# Mutating a nanobody against a Gordonibacter protein

The target is a predicted metal-binding protein from Gordonibacter, and the binder is a 125-residue nanobody.

Target sequence: MDARRGAFVCELAARTRNRGFTHYGCTPATSLSVNPAVRSLCAENRCQSYGRNWTCPPACGTLDDFSAALASRSVALVVQTVGQLEDEFDVEGMMAAERVHKERFAVLAQDALDGFNTGRQGLGSGIPRPLPLSAGACTLCTTCSCPDAPCRHPDRALVSMEAAGLMVSEACETAGLPYYHGPGAISYTSCILL

Starting nanobody: EVQLLESGGGLVQPGGSLRLSCAASGFTSDKYWLSWVRQAPGKGPEWVSGIFTGTDRIYYARSVKGRFTISRDNSKNTLYLQMNSLRAEDTAVYYCARTDDPDTGLKTLSDYDYRGQGTLVTVSS

Predicted complex (target, then binder):
């Protein structure tokens, strides 16, 4: 990783705390892998977005696409939001934590993309665009235009780590983050491939 | 000024292939949709496929996924649509279109900011 890319990654990591993340870490992109079993859970349509959301399978891309995207990047900046729950059935607390995570991650993702666009000349030709991978399906629209019309927010809509086939527990472990935070907590994890 | 010029339409048998081209000029921004839109007789426009230039991500409507391939040649500022395994229901006038904001619903051709004159594709036995 050349010095200019390294400086870009360091600047983004420093901004991560300013965006409200208290749990974050970096790991080499080579420590992660695309896992078909993770993608298979999306195909079971448990999130009810399969085939109906531009950020979900099949529209979001193939596992080969994400394997190539992973291979062309050097670093994964892994970020995590931990929410405290009243009990193990606190669905409102889980949803609130997810909402907080997705909102702050969207801002950090935009920071990464803006920084890339501003510094493109200094990063050199052929350096890959940051790839933010969120948590859960895109919720920017009440009803997604997939698959019959173009995405309404193509520069804001984010594919999740799971839809890309990344195992969140593996990303947490390699980034030095706990995956499990105890019975009274829930966590949501996302990453930016750099 | 933005100009879009389609070509490549014609008569083809079911199961056949056809390649549409769209020569584009006058673009100065990196962030917009380039799309193929078709309109069959008596029907509203149907978005077929698009590329968002901000990310270069490619999107296909369900009715054409697996059969059609959108691409572009940035050096020639040309958008392509390779249409394979054509069916009678693919018969339509095909337009090359640009839109900067698809939030208008894209229900009529006038909802697209720029479009060409269209090229007729007829799939008939």
């Amino acid at each position: 990783m050349d010095a200019r890319r390294g400086a870009f990654v360091c600047e983004l990591a420093a901004r991560t705390r300013n965006r409200g993340f208290t749990h974050y870490g970096c790991t080499p992109a080579t420590s992660l892998s695309v896992n078909p079993a993770v993608r298979s859970l999306c195909a079971e349509n448990r999130c009810q977005s399969y085939g109906r959301n531009w950020t979900c399978p099949p529209a979001c891309g193939t596992l080969d696409d994400f394997s190539a995207a992973l291979a062309s990047r050097s670093v994964a900046l892994v970020v995590q939001t931990v929410g405290q729950l009243e009990d193990e059935f606190d669905v409102e607390g889980m949803m609130a934590a997810e909402r907080v995570h997705k909102e702050r991650f969207a801002v950090l993702a935009q920071d990464a993309l803006d920084g890339f666009n501003t510094g493109r000349q200094g990063l050199g030709s052929g350096i890959p665009r940051p790839l933010p991978l969120s948590a859960g399906a895109c919720t920017l629209c009440t009803t997604c235009s997939c698959p019959d019309a173009p995405c309404r927010h193509p520069d804001r809509a984010l594919v999740s780590m799971e839809a890309a086939g990344l195992m969140v527990s593996e990303a947490c472990e390699t980034a030095g983050l706990p995956y499990y935070h105890g019975p009274g907590a829930i966590s949501y994890t996302s990453c930016i491939l750099l | 000024e933005v100009q879009l010029l389609e070509s490549g339409g014609g008569l083809v048998q079911p199961g056949g292939s056809l390649r549409l081209s769209c020569a584009a000029s006058g673009f100065t921004s990196d962030k917009y949709w380039l799309s193929w839109v078709r309109q069959a007789p008596g029907k509203g426009p149907e978005w077929v496929s698009g590329i968002f230039t901000g990310t270069d991500r490619i999107y296909y409507a369900r009715s054409v996924k697996g059969r059609f391939t959108i691409s572009r040649d940035n050096s020639k500022n040309t958008l392509y649509l390779q249409m394979n395994s054509l069916r009678a229901e693919d018969t339509a006038v095909y337009y090359c279109a640009r839109t900067d904001d698809p939030d208008t619903g894209l229900k009529t051709l006038s909802d697209y900011d720029y479009r060409g004159q269209g090229t007729l594709v007829t799939v008939s036995s």

The site consists mainly of a proline-rich target loop running from P147 to D155, together with target W54. It offers rings to pack against, backbone groups for hydrogen bonds, and charges at R152 and D155. Numbering is sequential along each chain and follows no antibody scheme.

At the start, binder W33 in CDR1 lies against target P150, C151 and P154. In CDR2, binder F52 covers target P154 and D155, while binder R57 and Y59 meet target W54. CDR3 places P102 on target R152 and L106 on target P150, and framework residues W47 and R62 extend the interface.

All structures and binding changes described here are computed predictions, with nothing measured in the lab. Each mutant is made from the best design so far, called the template, and compared with it.

1. Here F52L/Y59A is examined, and predicted binding is greatly diminished. In the template, binder F52 rests on target P154 and D155, and binder Y59 on target W54 and C151. The mutant cannot be placed reliably. Losing aromatic surface probably matters, though the two mutations cannot be judged separately.

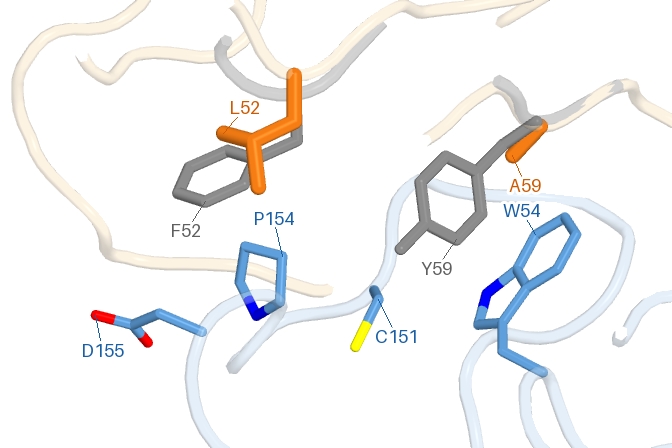
F52L/Y59A laid onto the template's pose, with old side chains gray, new ones orange, and target W54, C151, P154 and D155 blue. Dashes in these pictures mark polar contacts in a single prediction; only those that persist from model to model count as bonds in the text.

2. Predicted affinity for the R57Y mutant goes down sharply. Binder R57 donates a hydrogen bond to the backbone of target W54, and with tyrosine no dependable binding geometry emerges. A rigid ring may fit poorly where a flexible chain can adjust.

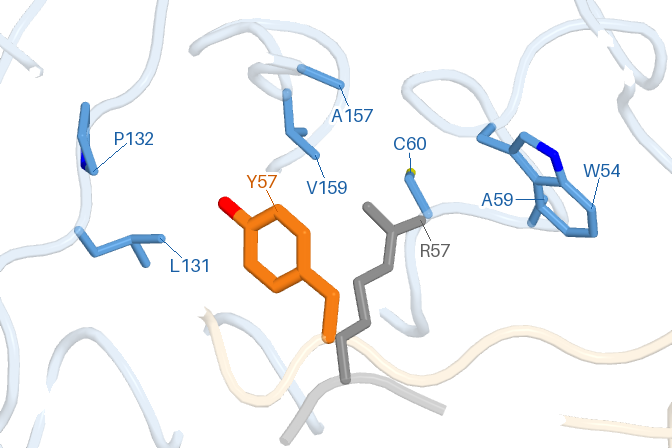
R57Y with target residues including W54, A59 and A157.

3. The F52W/G105D mutant is predicted to bind more strongly than the template, and replaces it. Binder W52 keeps the packing on target P154 and D155 and adds a hydrogen bond to D155, which phenylalanine's ring cannot donate. Binder D105 forms a salt bridge with target R152, where glycine has no lasting contact. Binder K31 also pairs with target D155, and binder P102 and D103 reach target P154 and H153, respectively. Either mutation, or both, could supply the gain.

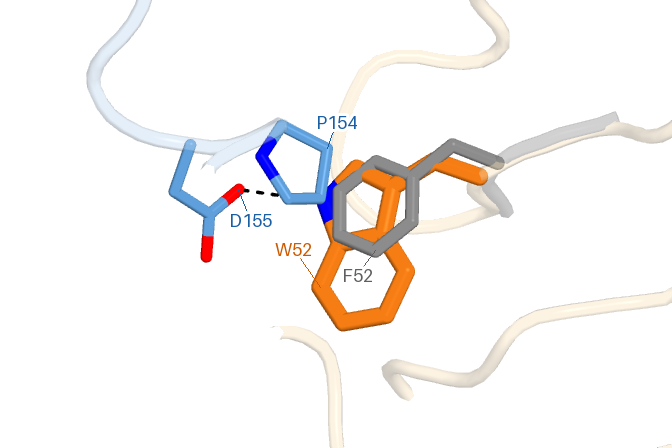
F52W with target P154 and D155.

4. T55G leaves the binder's modelled hold on the target tighter, and is carried forward. Binder T55 only grazes target R129, P154 and D155, and glycine makes no stable contact. Binder R57 moves its hydrogen bond from the backbone of target W54 to that of P154, and binder W33 bonds to the backbone of target C151. Glycine may let CDR2 settle differently, outweighing the lost links from binder D103 and D105 to target H153 and R152.

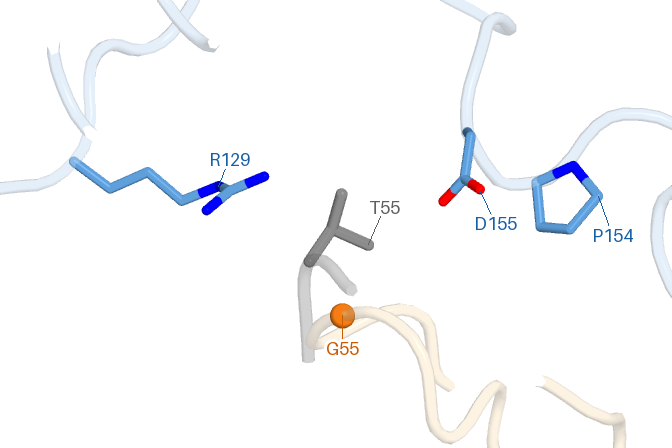
T55G with target R129, P154 and D155.

5. Given K31L/T104A, the binder is expected to bind much worse. Leucine cannot replace the salt bridge from binder K31 to target D155, and binder W52 loses its contacts with D155 too. Alanine removes only binder T104's faint contact with target R152. The lost lysine is therefore the likelier cause, although it is not tested alone.

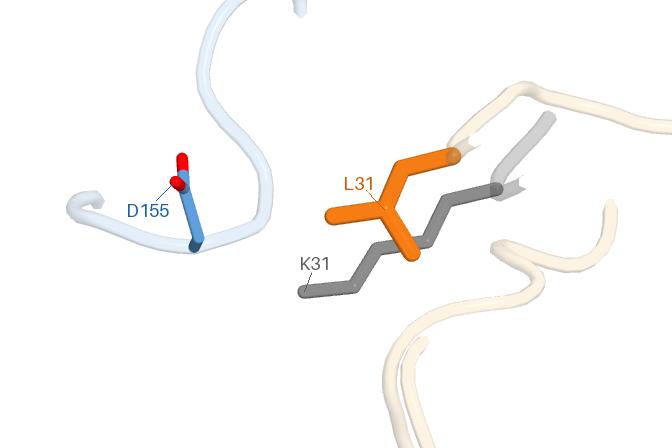
K31L with target D155.

6. Modelling suggests that, upon W33M, the binder gains affinity, so this mutant becomes the template. Binder M33 keeps tryptophan's packing on target P150 and P154 but gives up C151, including the backbone hydrogen bond. Binder D103 now leans on target H153. A slimmer, flexible hydrophobe may suit the prolines better, though the contacts do not fully explain the gain.

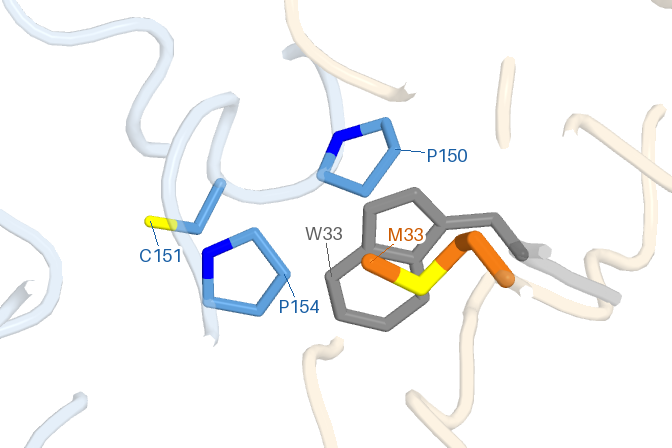
W33M with target P150, C151 and P154.

7. Here W52Y/R57I is examined, and computed binding is diminished. Binder Y52 still covers target P154 and D155 but lacks tryptophan's hydrogen bond. Binder I57 lies against target P154, without arginine's hydrogen bonds to the backbone of P154 and A157. Both mutations remove polar contacts, so this pair alone cannot show which is costly.

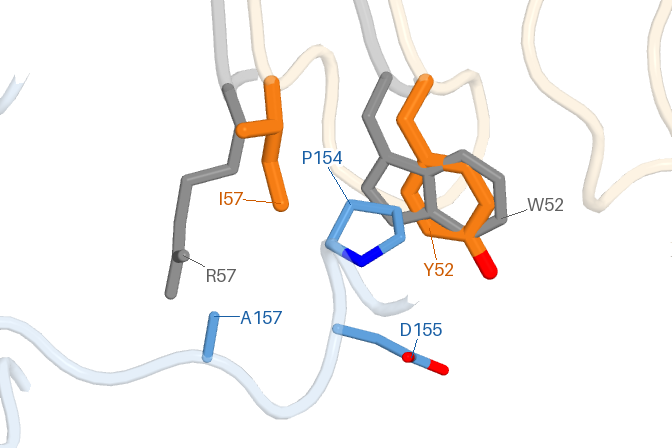
W52Y/R57I with target P154, D155 and A157.

8. Predicted affinity for G55T/R57I goes up, and both mutations enter the template. The restored binder T55 brushes target R129 and D155, while binder I57 trades arginine's backbone hydrogen bonds for a light touch on target P154. Binder Y59 gains packing on target P150. These contacts explain little, but arginine is evidently dispensable here, which points toward W52Y as the problem in mutant 7. Since T55G helps alongside R57, the preference at position 55 may depend on its neighbours.

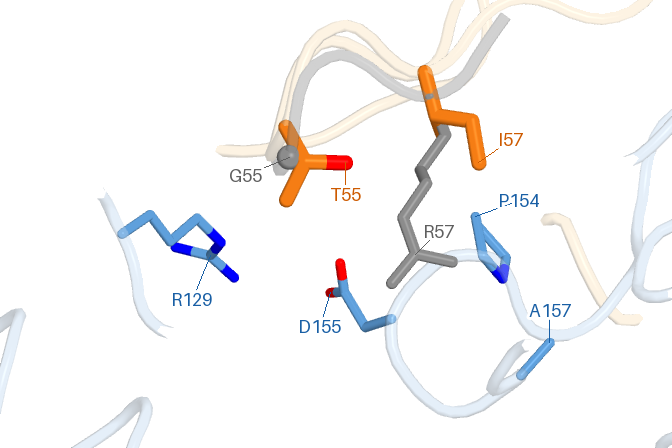
G55T/R57I with target R129, P154, D155 and A157.

9. The W52Y/K107T mutant is predicted to bind less strongly than the template. This time binder Y52 keeps the hydrogen bond to target D155, yet binder K31 loses its salt bridge, and binder P102 and D103 slip off target P154 and H153. Neither residue at binder position 107 engages the target consistently. A hydrogen bond alone may thus be no substitute for tryptophan's shape, though an indirect effect of K107T remains possible.

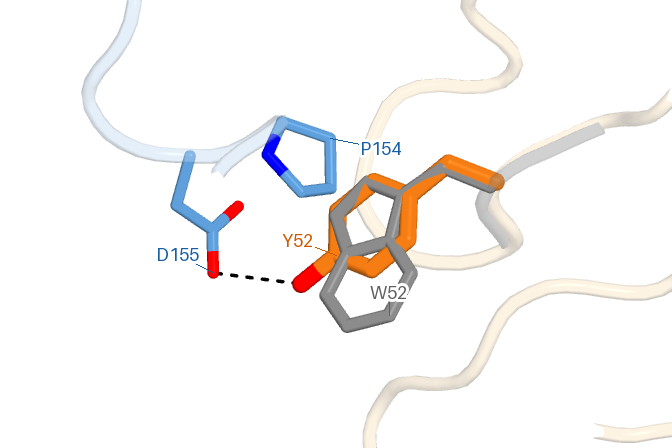
W52Y with target P154 and D155.

10. K31P/W52E leaves the predicted hold far looser, with no trustworthy placement of the binder. Binder K31 and W52 are the main partners of target D155. Proline removes the positive charge, and glutamate replaces the ring with a negative charge that would probably repel the aspartate.

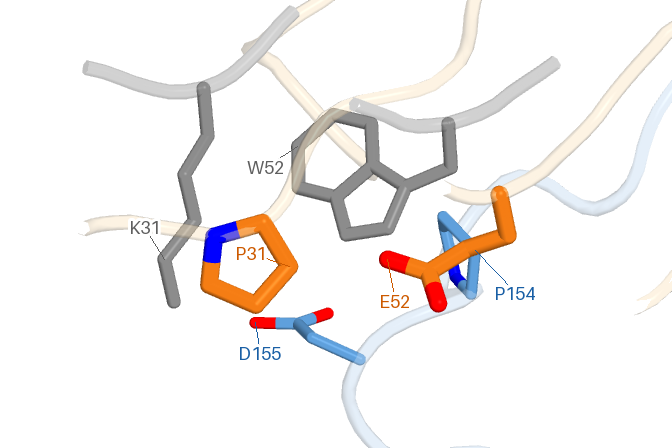
K31P/W52E with target P154 and D155.

11. Given W52F, the binder is expected to bind worse. Binder F52 packs against target P154 and D155 without the hydrogen bond. As in mutant 9, binder K31, P102 and D103 lose contacts, and new packing of binder Y59 on target P154 does not appear to compensate. This reversal isolates a benefit of tryptophan, which may also help position the other loops.

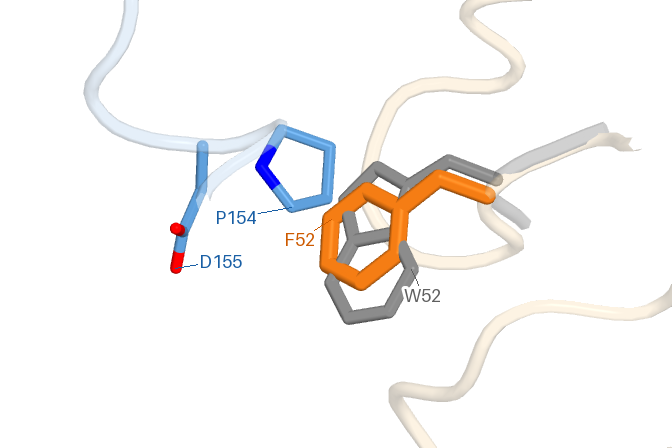
W52F with target P154 and D155.

12. Modelling suggests that, upon W52N, the binder loses a great deal of affinity, and its position on the target becomes uncertain. Asparagine can donate a hydrogen bond but cannot cover target P154 and D155 as binder W52 does. Phenylalanine's milder loss suggests that the ring matters more than the donor.

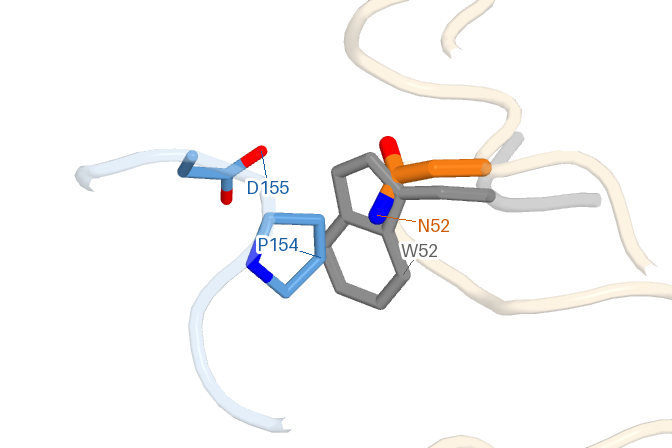
W52N with target P154 and D155.

13. Here P102W/L106M is examined, and predicted binding is diminished. Binder W102 keeps proline's contacts with target R152 and P154, adding packing and a backbone hydrogen bond at C151. Binder M106 meets target A149 instead of P150, and binder D103 leaves target H153. The added contacts may be outweighed by a disturbed CDR3 fit, caused by either mutation.

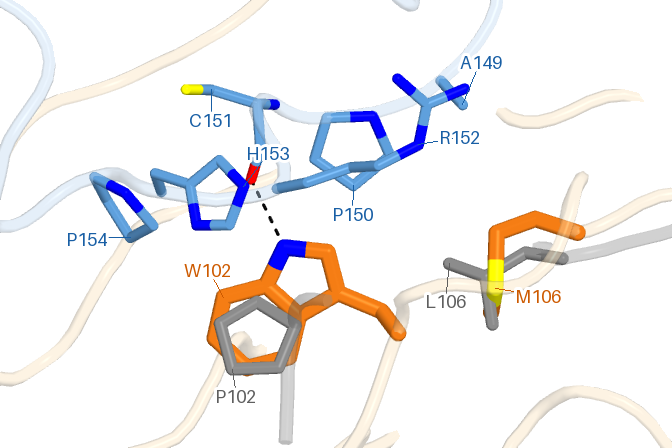
P102W/L106M with target residues A149 through P154.

14. Predicted affinity for L106G goes down. Glycine has no side chain to replace binder L106 against target P150. Binder P102 also loses target R152 and P154, and binder D103 loses target H153, suggesting that leucine steadies this stretch of CDR3.

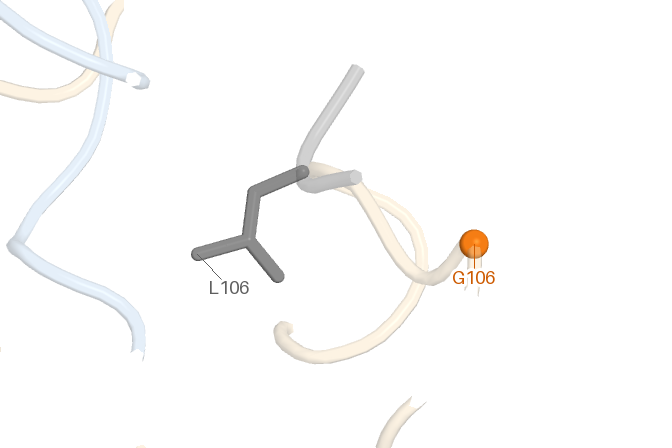
L106G, with the template laid onto the mutant's pose and no target residue near enough to draw.

15. The M33D mutant is predicted to bind far less strongly than the template, and yields no reliable complex. Binder M33 sits against the nonpolar rings of target P150 and P154. Both methionine and tryptophan fit there, whereas aspartate would probably have to shed water without finding a charged partner.

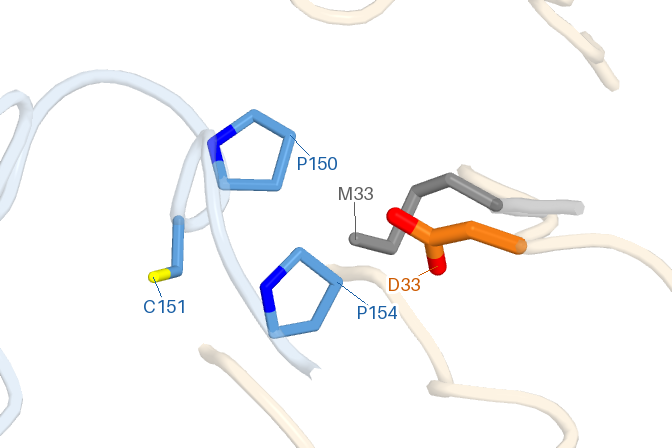
M33D laid onto the template's pose, with target P150, C151 and P154.

16. T55S/P102R leaves the computed hold looser. Binder S55, like threonine, only skims the target. Binder R102 still lies on target R152 and P154, but binder M33 loses P154 and binder D103 loses target H153. Giving up proline's rigidity or placing a positive charge beside R152 could be responsible, though serine may contribute.

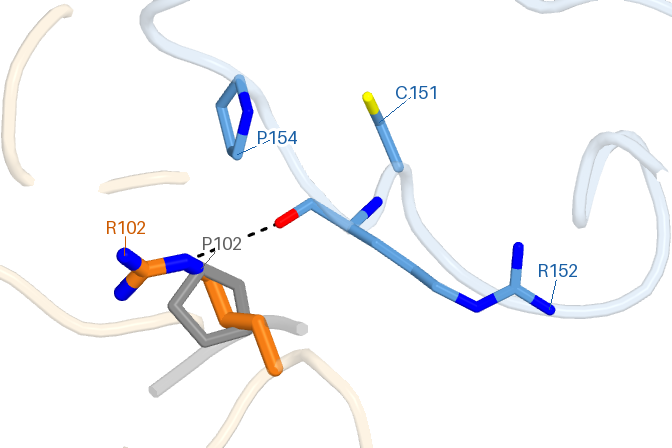
P102R with target C151, R152 and P154.

17. Given T55N, the binder is expected to bind about as well as before, and the template stays. Binder N55 replaces threonine's glancing contacts with a hydrogen bond to the backbone of target P154, which binder Y59 now also touches. The new bond may merely replace one made with water.

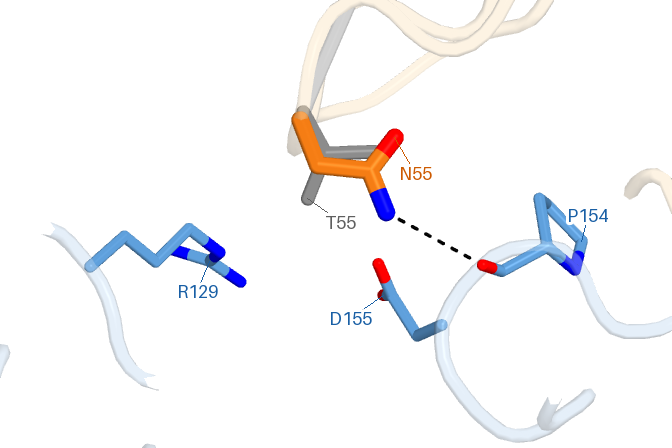
T55N with target R129, P154 and D155.

The best design overall is mutant 8, which carries W33M/F52W/R57I/G105D relative to the start and is predicted to bind far better.

Final nanobody: EVQLLESGGGLVQPGGSLRLSCAASGFTSDKYMLSWVRQAPGKGPEWVSGIWTGTDIIYYARSVKGRFTISRDNSKNTLYLQMNSLRAEDTAVYYCARTDDPDTDLKTLSDYDYRGQGTLVTVSS

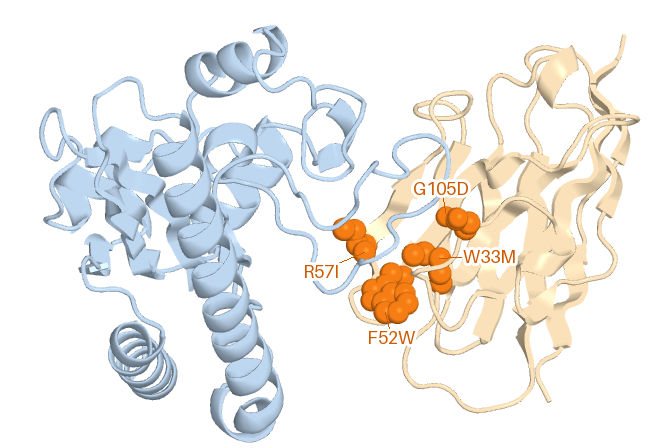
The final complex, with the target pale blue, the binder pale orange, and side chains that differ from the start as orange spheres.

The predictions favor a binder that covers the target loop's prolines and pairs with its charges. Around target P154 and D155, they prefer tryptophan at binder position 52, supported by lysine at 31. Binder position 33 calls for a hydrophobe, with methionine ahead of tryptophan. In CDR3, they favor keeping L106 on target P150 and P102 on target R152 and P154. Binder D103 and D105 also engage R152 in the final model, through a backbone hydrogen bond and a salt bridge, although neither is tested alone. Binder W47 and Y59 provide aromatic cover for target W54 and P150, and binder R62 meets target G51 and P147.

Binder position 55 accepts several small residues, and position 57 accommodates arginine or isoleucine. The predictions argue against tyrosine at 57, aspartate at 33, glycine at 106, and the non-aromatic residues tried at 52. They favor a good joint fit of the binder's loops over any added hydrogen bond taken on its own.